Substitutions in a minibinder against a Roseobacter lipocalin

The target is a lipocalin/cytosolic fatty-acid binding domain-containing protein from Roseobacter.

Target sequence: MKRLARGLALFLLAACASESVPGFRDTSVPITATTRFSPQSFSGRWQVIAAYPSALFPSCAGQQWFADLDAEPAQLTVRCGSSGVYEVPVAVDARGVLQLESAELNRPARAFWVMWMDEEARTAVVGTPGGELGWILNRDRALRPDRLEAAREIMAFNGYDVTRLQRAEP

Starting binder sequence: NEELREILKILLEMAKIVYEMMRIVQEQMEKNGGGSDEELQKIYQILQEMYFILAVMIHKVASMIANG

Computed backbone of the complex, before any changes:
Amino acid sequence: MKRLARGLALFLLAACASESVPGFRDTSVPITATTRFSPQSFSGRWQVIAAYPSALFPSCAGQQWFADLDAEPAQLTVRCGSSGVYEVPVAVDARGVLQLESAELNRPARAFWVMWMDEEARTAVVGTPGGELGWILNRDRALRPDRLEAAREIMAFNGYDVTRLQRAEP
Amino acid sequence: NEELREILKILLEMAKIVYEMMRIVQEQMEKNGGGSDEELQKIYQILQEMYFILAVMIHKVASMIANG
Repeated sequence: MKRLARGLALFLLAACASESVPGFRDTSVPITATTRFSPQSFSGRWQVIAAYPSALFPSCAGQQWFADLDAEPAQLTVRCGSSGVYEVPVAVDARGVLQLESAELNRPARAFWVMWMDEEARTAVVGTPGGELGWILNRDRALRPDRLEAAREIMAFNGYDVTRLQRAEP
Repeated sequence: NEELREILKILLEMAKIVYEMMRIVQEQMEKNGGGSDEELQKIYQILQEMYFILAVMIHKVASMIANG
């Protein structure tokens, strides 16, 4: 009984480990990038307002991003309150795709698409082509409900299942 | 902002319809042995162009809501 139960557990773990990373978007829907992108406009501090739960990327209360896309090399820094700092070089193209140089991520999950950013660069929506990750970012911690709903609609337009999007804890 | 939200809803519904048409054309091309059907490929390209025009409009309206 214990040997059979242990064998079943190992088989289930192997099956879970052999699956591709679960995605939160319908990948048959085309992913789109923001129409107005510049390294300067995305650079600076972002509060994580909402995110998909994933083990592929840091998740924590009060998560902030700091993008320094004018630097050589360009950098993305993620802070999880007092719990740590994650810093990674990025390559940025003119469309607003950030290619993270991280060995810990699968290659599809290392392409962070700025799918939408408003004209004042106050709110942004970021995703990955495989849908493994996704975020709503805002310069301030507070985000008007109608702006949040517009951002959620952009996630959905890019094929994401917004019912699985979670509000980030302050 | 009520008008902008209604416009966004309409644009999203239009994009969904165009996407569904793209899926139908793609399925028909697969039934016809892949990408050998020139007329279906032309239709698919037109639908893709319509979809990305709608995406530009959707992104713009979302920005207007965010700035209001």

All structures and binding effects here are computed predictions, not measurements.

1. True or false: the binder substitution A62W is predicted to strengthen binding relative to the template (the best design so far). Result: False; predicted binding gets much weaker, and the candidate is dropped. Ala62, in the binder's second helix, nestles against target Trp116 and Ile154. With tryptophan there, the model finds no reliable placement for the binder, suggesting that the large ring does not fit.

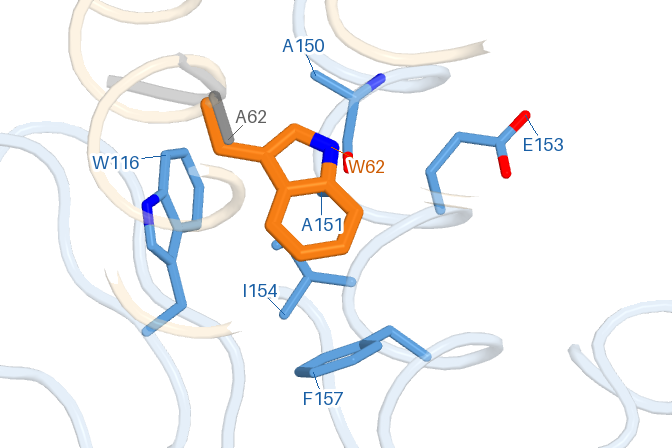
A62W overlaid on the template's pose near target Trp116, Ile154 and Phe157, with the old side chain gray, the new one orange and target residues blue. These views use one predicted model apiece and draw its polar contacts as dashes; only those that persist from model to model count as bonds in the text.

2. Does the G68N candidate lose or gain predicted affinity? Result: Neither, so the template stays. The binder's last residue only grazes target Arg144, whether glycine or asparagine. Nearby, binder Ile65 loses touch with target Ala150, and binder Asn67 with target Glu120, at no evident cost.

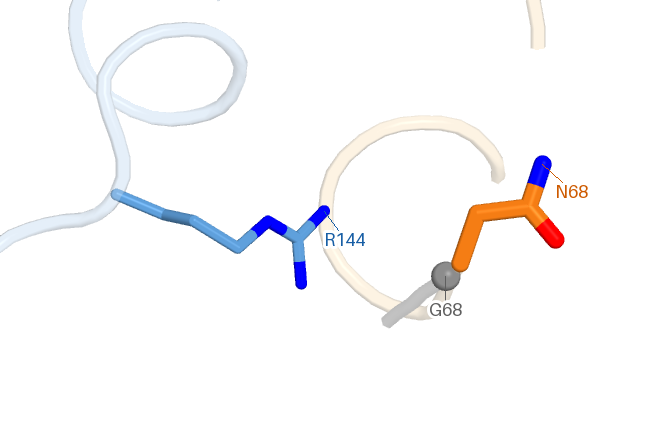
G68N beside target Arg144.

3. Is the N67D candidate predicted to bind more strongly? Result: No, it appears comparable and is not kept. Asn67, at the end of the binder's second helix, rests against target Glu120. Aspartate puts a negative charge close to target Asp118 and Glu120. Repulsion might be expected, but solvent may screen it at this end of the helix.

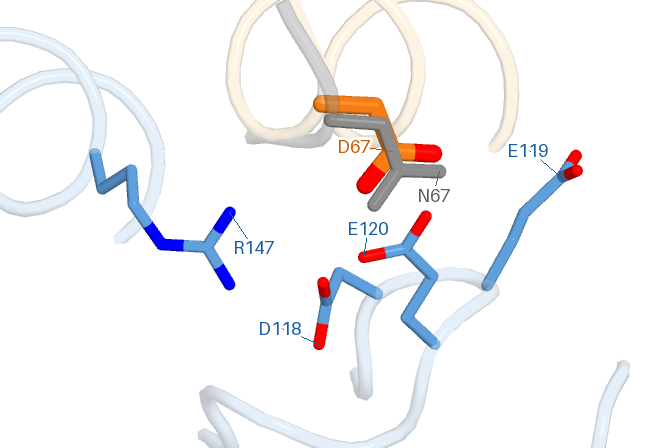
N67D near target Asp118, Glu119, Glu120 and Arg147.

4. What do A62I and N67G together do to the predicted strength of the complex? Result: Nothing notable; the template stands. Binder Ile62 gives up alanine's contact with target Trp116, keeps Ile154 and reaches Ala150 and Glu153. Binder Gly67 leaves target Glu120 and merely brushes Arg144 and Arg147. Binder His59 also loses its backbone hydrogen bond to target Trp116, so gains and losses may cancel.

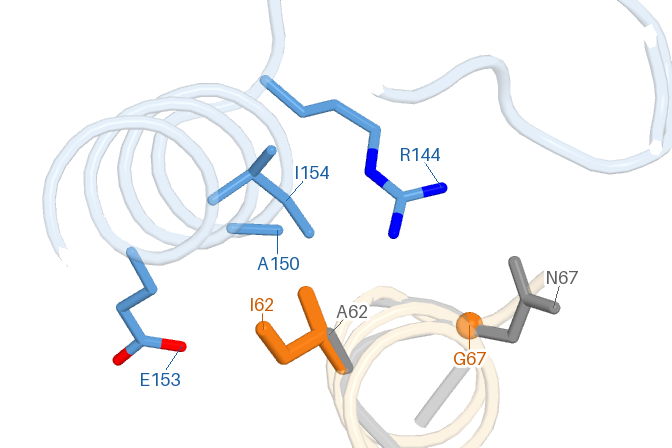
A62I and N67G near target Arg144, Ala150, Glu153 and Ile154, with the old binder overlaid on the new pose.

5. In the computational model, does Y19H tighten or loosen the complex? Result: It tightens the modelled complex and becomes the template. Tyr19, in the binder's first helix, hydrogen-bonds to target Ser28 and lies along the loop from Ser28 to Pro30. Histidine bonds to the backbone of Ser28 and keeps the Val29 contact. It touches less of the loop, so the benefit may lie in a better-placed hydrogen bond from the shorter ring.

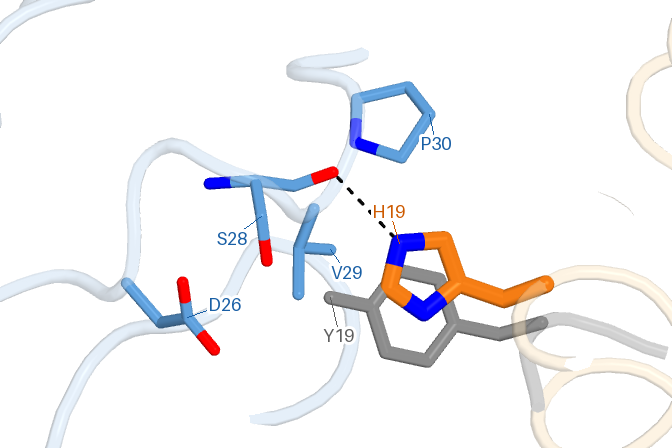
Y19H beside target Asp26, Ser28, Val29 and Pro30.

6. True or false: combining A62R and N67D strengthens predicted binding. Result: False; predicted binding gets much weaker, and both are discarded. No dependable pose emerges to replace the contacts of binder Ala62 with target Trp116 and Ile154, or of binder Asn67 with target Glu120. Since N67D alone was neutral earlier, suspicion falls on the long, charged arginine in a snug hydrophobic site.

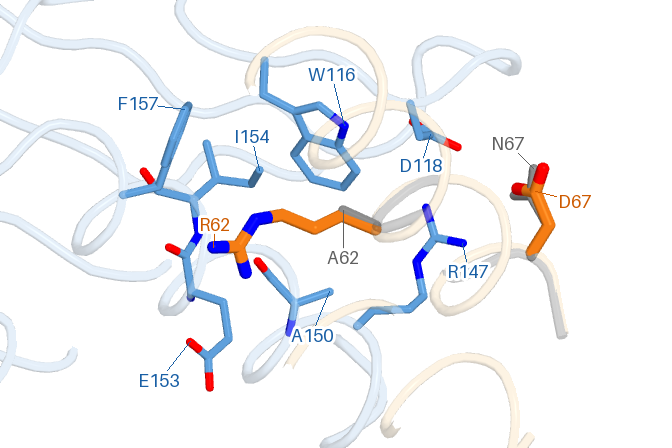
A62R and N67D overlaid on the template's pose near target Trp116, Asp118, Arg147 and Ile154.

7. Does a candidate carrying K60Q and A62V lose or gain predicted affinity? Result: Neither, and the template is unchanged. Glutamine removes the salt bridge between binder Lys60 and target Glu119. Binder Val62 keeps target Trp116 and Ile154 and adds Ala150. The extra hydrophobic contact may offset the lost bridge, or both effects may be small.

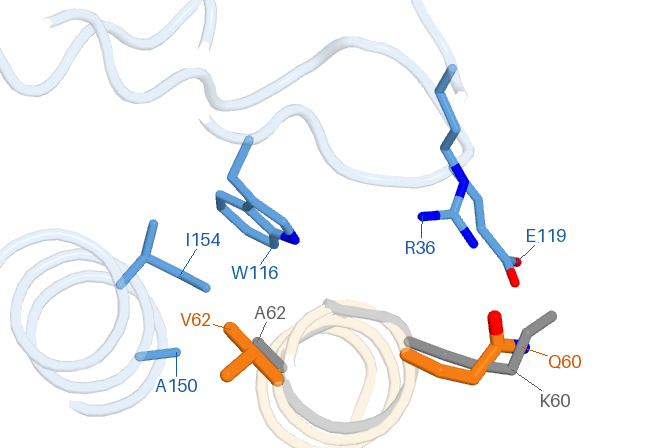
A62V and K60Q near target Arg36, Trp116, Glu119, Ala150 and Ile154.

8. Is the candidate with Q45R and G68N predicted to bind more strongly? Result: No, it appears comparable and is set aside. Position 45, in the binder's second helix, makes no lasting target contact as either residue. Binder Asn68 now forms a backbone hydrogen bond with target Arg144, but a bond at a presumably mobile chain end may be worth little.

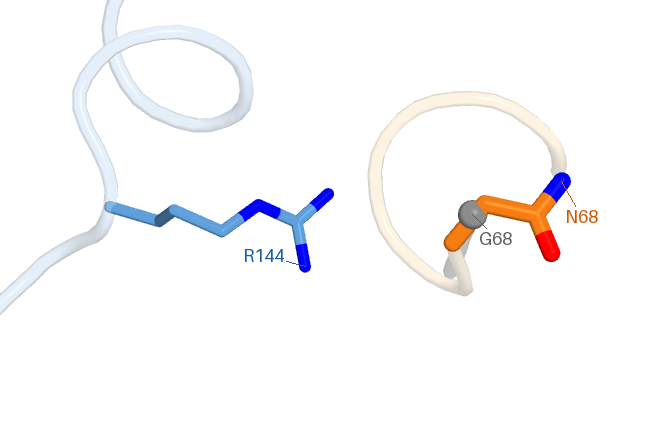
G68N next to target Arg144.

9. What do I58L and S63A do to the predicted strength of the complex? Result: They weaken it greatly and are rejected. In the template, binder Ile58 leans on target Phe157, while binder Ser63 hydrogen-bonds to target Trp116 and touches Asp118. The candidate cannot be placed reliably. Leucine may fit Phe157 less well, or alanine may remove a bond without offering anything in exchange; the pair does not separate these possibilities.

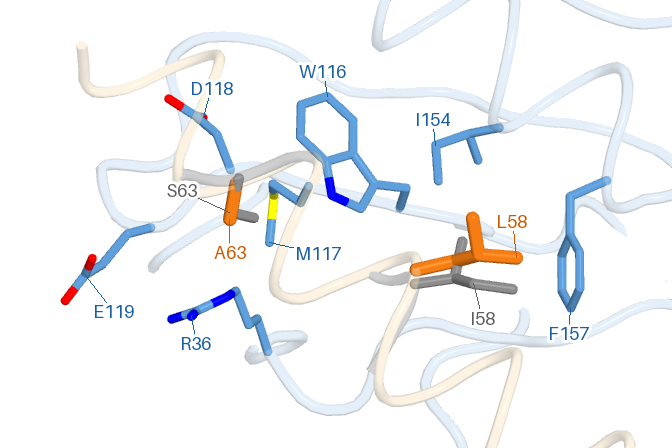
S63A and I58L near target Trp116, Asp118, Glu119, Ile154 and Phe157.

10. In the model, does K31E tighten or loosen the complex? Result: Neither; predicted binding is essentially unchanged, and Lys31 stays. This position in the binder's first helix has no steady hold on the target with either charge. A new contact between binder Arg5 and target Glu149 brings no evident benefit.

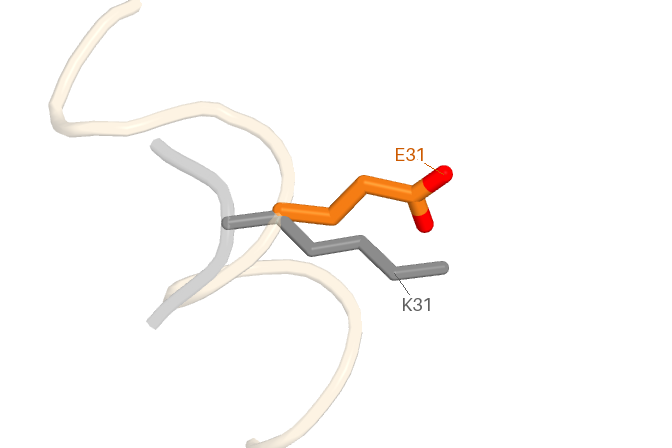
K31E, with no target residue close enough to be drawn.

11. True or false: R23M with N67D strengthens predicted binding. Result: True, predicted binding improves, and both enter the template. In the binder's first helix, Met23 replaces arginine's hydrogen bond to target Ser28 with a packing contact, and binder His19 settles against Ser28 too. Binder Asp67 sits near the like charges of target Asp118, Glu119 and Glu120. The earlier neutral N67D points toward methionine as the source of the gain, although R23M is never tested alone.

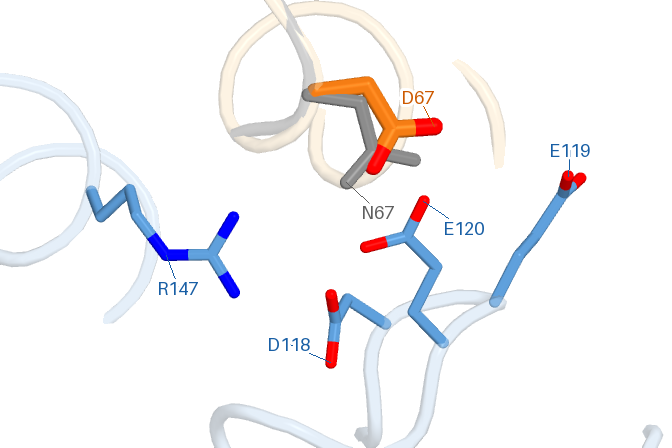
N67D beside target Asp118, Glu119, Glu120 and Arg147.

12. Does the candidate with H19Y and S63T lose or gain predicted affinity? Result: It loses a great deal of predicted affinity and is dropped. The template's His19 bonds to the backbone of target Ser28, and its Ser63 to target Trp116; the candidate has no trustworthy pose. Reversing Y19H plausibly costs something, but the starting design docked with tyrosine, so threonine's branch may also sit badly beside Trp116.

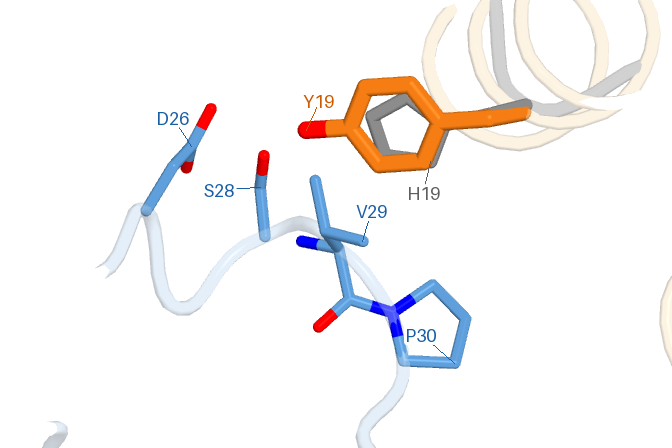
H19Y overlaid on the template's pose near target Asp26, Ser28, Val29 and Pro30.

13. Is the candidate with R5Q and M22I predicted to bind more strongly? Result: No, it appears to bind far more weakly, so the template holds. In the binder's first helix, Arg5 lies against target Glu149, whereas Gln5 only skims Asp146 and Glu149. Binder Ile22 loses methionine's light touch on target Pro30. The binder shifts, and its His19 lets go of target Ser28. Either substitution could be unsettling this helix.

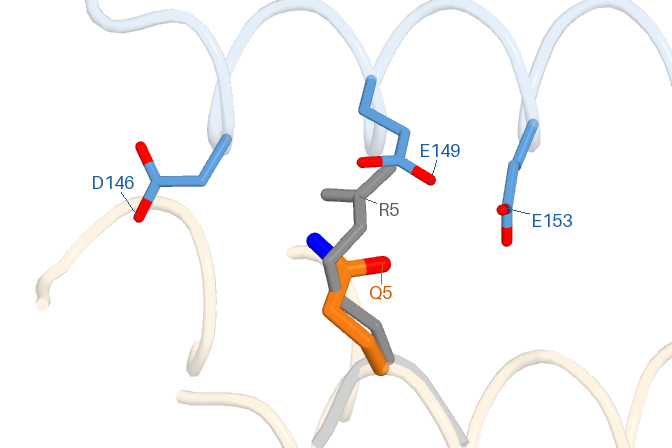
R5Q near target Asp146, Glu149 and Glu153, with the old binder overlaid on the new pose.

14. What does M22E do to the predicted strength of the complex? Result: It weakens it, and Met22 stays. Glutamate makes no lasting target contact, and binder His19 and Met23 both come away from target Ser28. As His19 also detached in the candidate with Ile22, methionine's flexible, unbranched hydrophobic chain may help seat this helix on the loop, despite its faint contact with target Pro30.

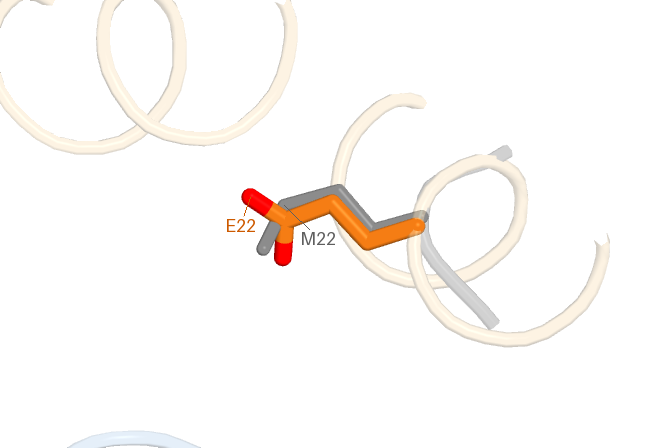
M22E with the old binder overlaid on the new pose and no target residue close enough to be drawn.

15. In the model, do H59F and A66N tighten or loosen the complex? Result: They loosen the modelled complex greatly and are not kept. Binder Phe59 loses histidine's hydrogen bond to target Thr32 but contacts Thr32, Trp116, Ile154 and Phe157. Binder Asn66 gains hydrogen bonds to target Asp118 and Thr123 and loses alanine's backbone bond to Arg144. Binder Ser63 no longer bonds to target Trp116. With so much gained as well as lost, the contacts do not explain the size of the drop.

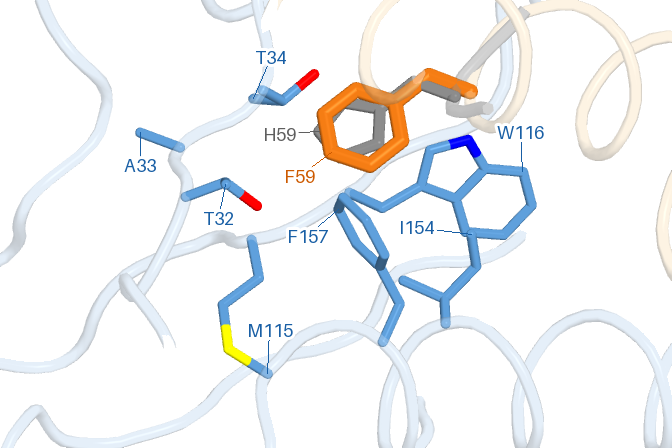
H59F among target Thr32, Trp116, Ile154 and Phe157.

16. True or false: F52N with S63F strengthens predicted binding. Result: True, predicted binding improves, and this candidate becomes the template. In the binder's second helix, Phe52 has no steady target contact, whereas Asn52 meets target Thr32 and hydrogen-bonds to the backbone of Ala33. Binder Phe63 trades serine's hydrogen bond for a pocket lined by target Trp116, Thr123, Arg147, Ala150, Ala151 and Ile154. The pose shifts, bringing binder His19 and Met22 against target Pro30 and taking binder Met23 off target Ser28. Burying the ring and bonding to the loop could both help; neither is tested separately.

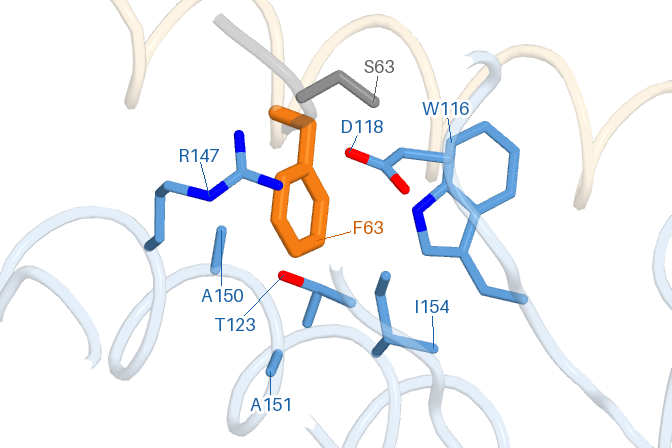
S63F among target Trp116, Thr123, Arg147, Ala150, Ala151 and Ile154.

17. On this template, does the K31E candidate lose or gain predicted affinity? Result: It loses heavily in the prediction and is discarded. Binder Lys31 has no steady target contact, yet with glutamate the model cannot settle on a pose. The contacts offer no explanation. The same substitution was neutral in candidate 10, so an outcome need not transfer between templates.

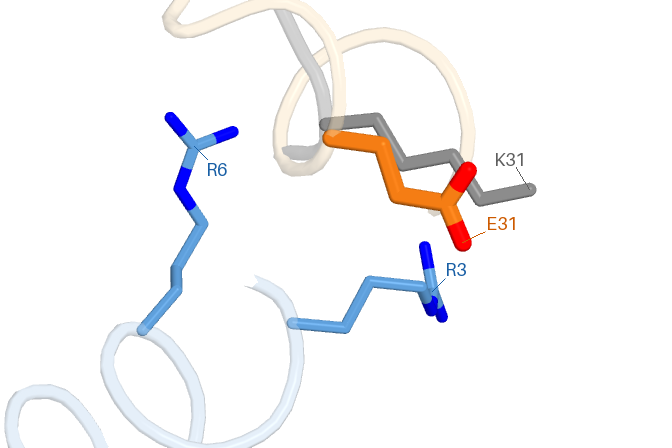
K31E overlaid on the template's pose near target Arg3 and Arg6.

18. Is the candidate with I10T and K60E predicted to bind more strongly? Result: No, it appears to bind far more weakly; the template stays. Position 10, in the binder's first helix, has no lasting target contact either way. Binder Lys60 lies against target Trp116 and pairs with Glu119, whereas Glu60 pairs with target Arg36. The binder shifts, its His19 and Met22 leaving target Pro30 and its Tyr51 leaving target Thr32. The reversed charge may favor a poorer pose, though I10T could contribute.

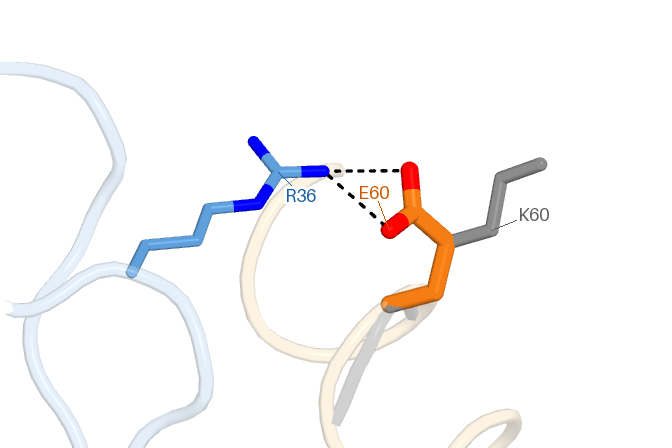
K60E near target Arg36, with the old binder overlaid on the new pose.

19. What do K31E and K60E do to the predicted strength of the complex? Result: They weaken it greatly and are rejected. Binder Glu31 makes no steady contact, and binder Glu60 again swaps target Glu119 for Arg36, with the same losses at Pro30 and Thr32. The repeated shift implicates K60E, but K31E is damaging by itself on this template, so the loss cannot be assigned to one substitution.

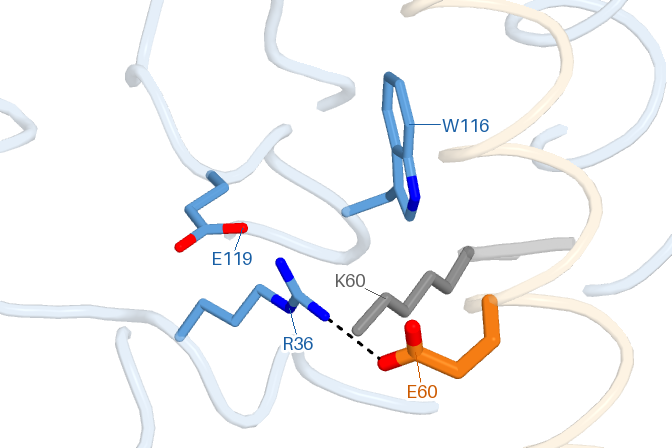
K60E near target Arg36, Trp116 and Glu119.

The best design overall is candidate 16, carrying Y19H, R23M, F52N, S63F and N67D. It is predicted to bind far better than the starting design, and its interface is modelled with confidence.

Final binder sequence: NEELREILKILLEMAKIVHEMMMIVQEQMEKNGGGSDEELQKIYQILQEMYNILAVMIHKVAFMIADG

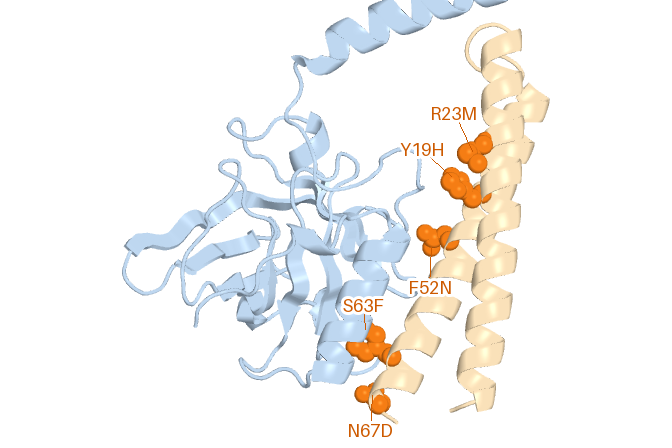
The final complex, with the target pale blue, the binder pale orange and side chains that differ from the start as orange spheres.

The predictions favor a binder that covers the target's hydrophobic patch at Trp116, Ile154 and Phe157. Binder Leu12, Ala15, Tyr51, Ala55, Ile58 and His59 surround Phe157, while an aromatic ring at binder position 63 fills the pocket beside Trp116. Along the target loop from Ser28 to Thr35, they favor compact polar side chains that bond to the backbone, binder His19 and Asn52, supported by hydrophobic Met22 and Val56. At the edge, binder Lys60 pairs with target Glu119, and in the final pose binder Asp67 pairs with target Arg144 and Arg147.

The predictions argue against tryptophan or arginine at binder position 62, where alanine, valine and isoleucine were tolerated in the earlier pose, and against replacing Met22 with glutamate or isoleucine. They disfavor glutamate at binder position 60 and, on the final template, at 31. The pairs I58L with S63A, H19Y with S63T, and H59F with A66N are also disfavored. Several of these preferences rest on paired substitutions and are less certain for either member alone.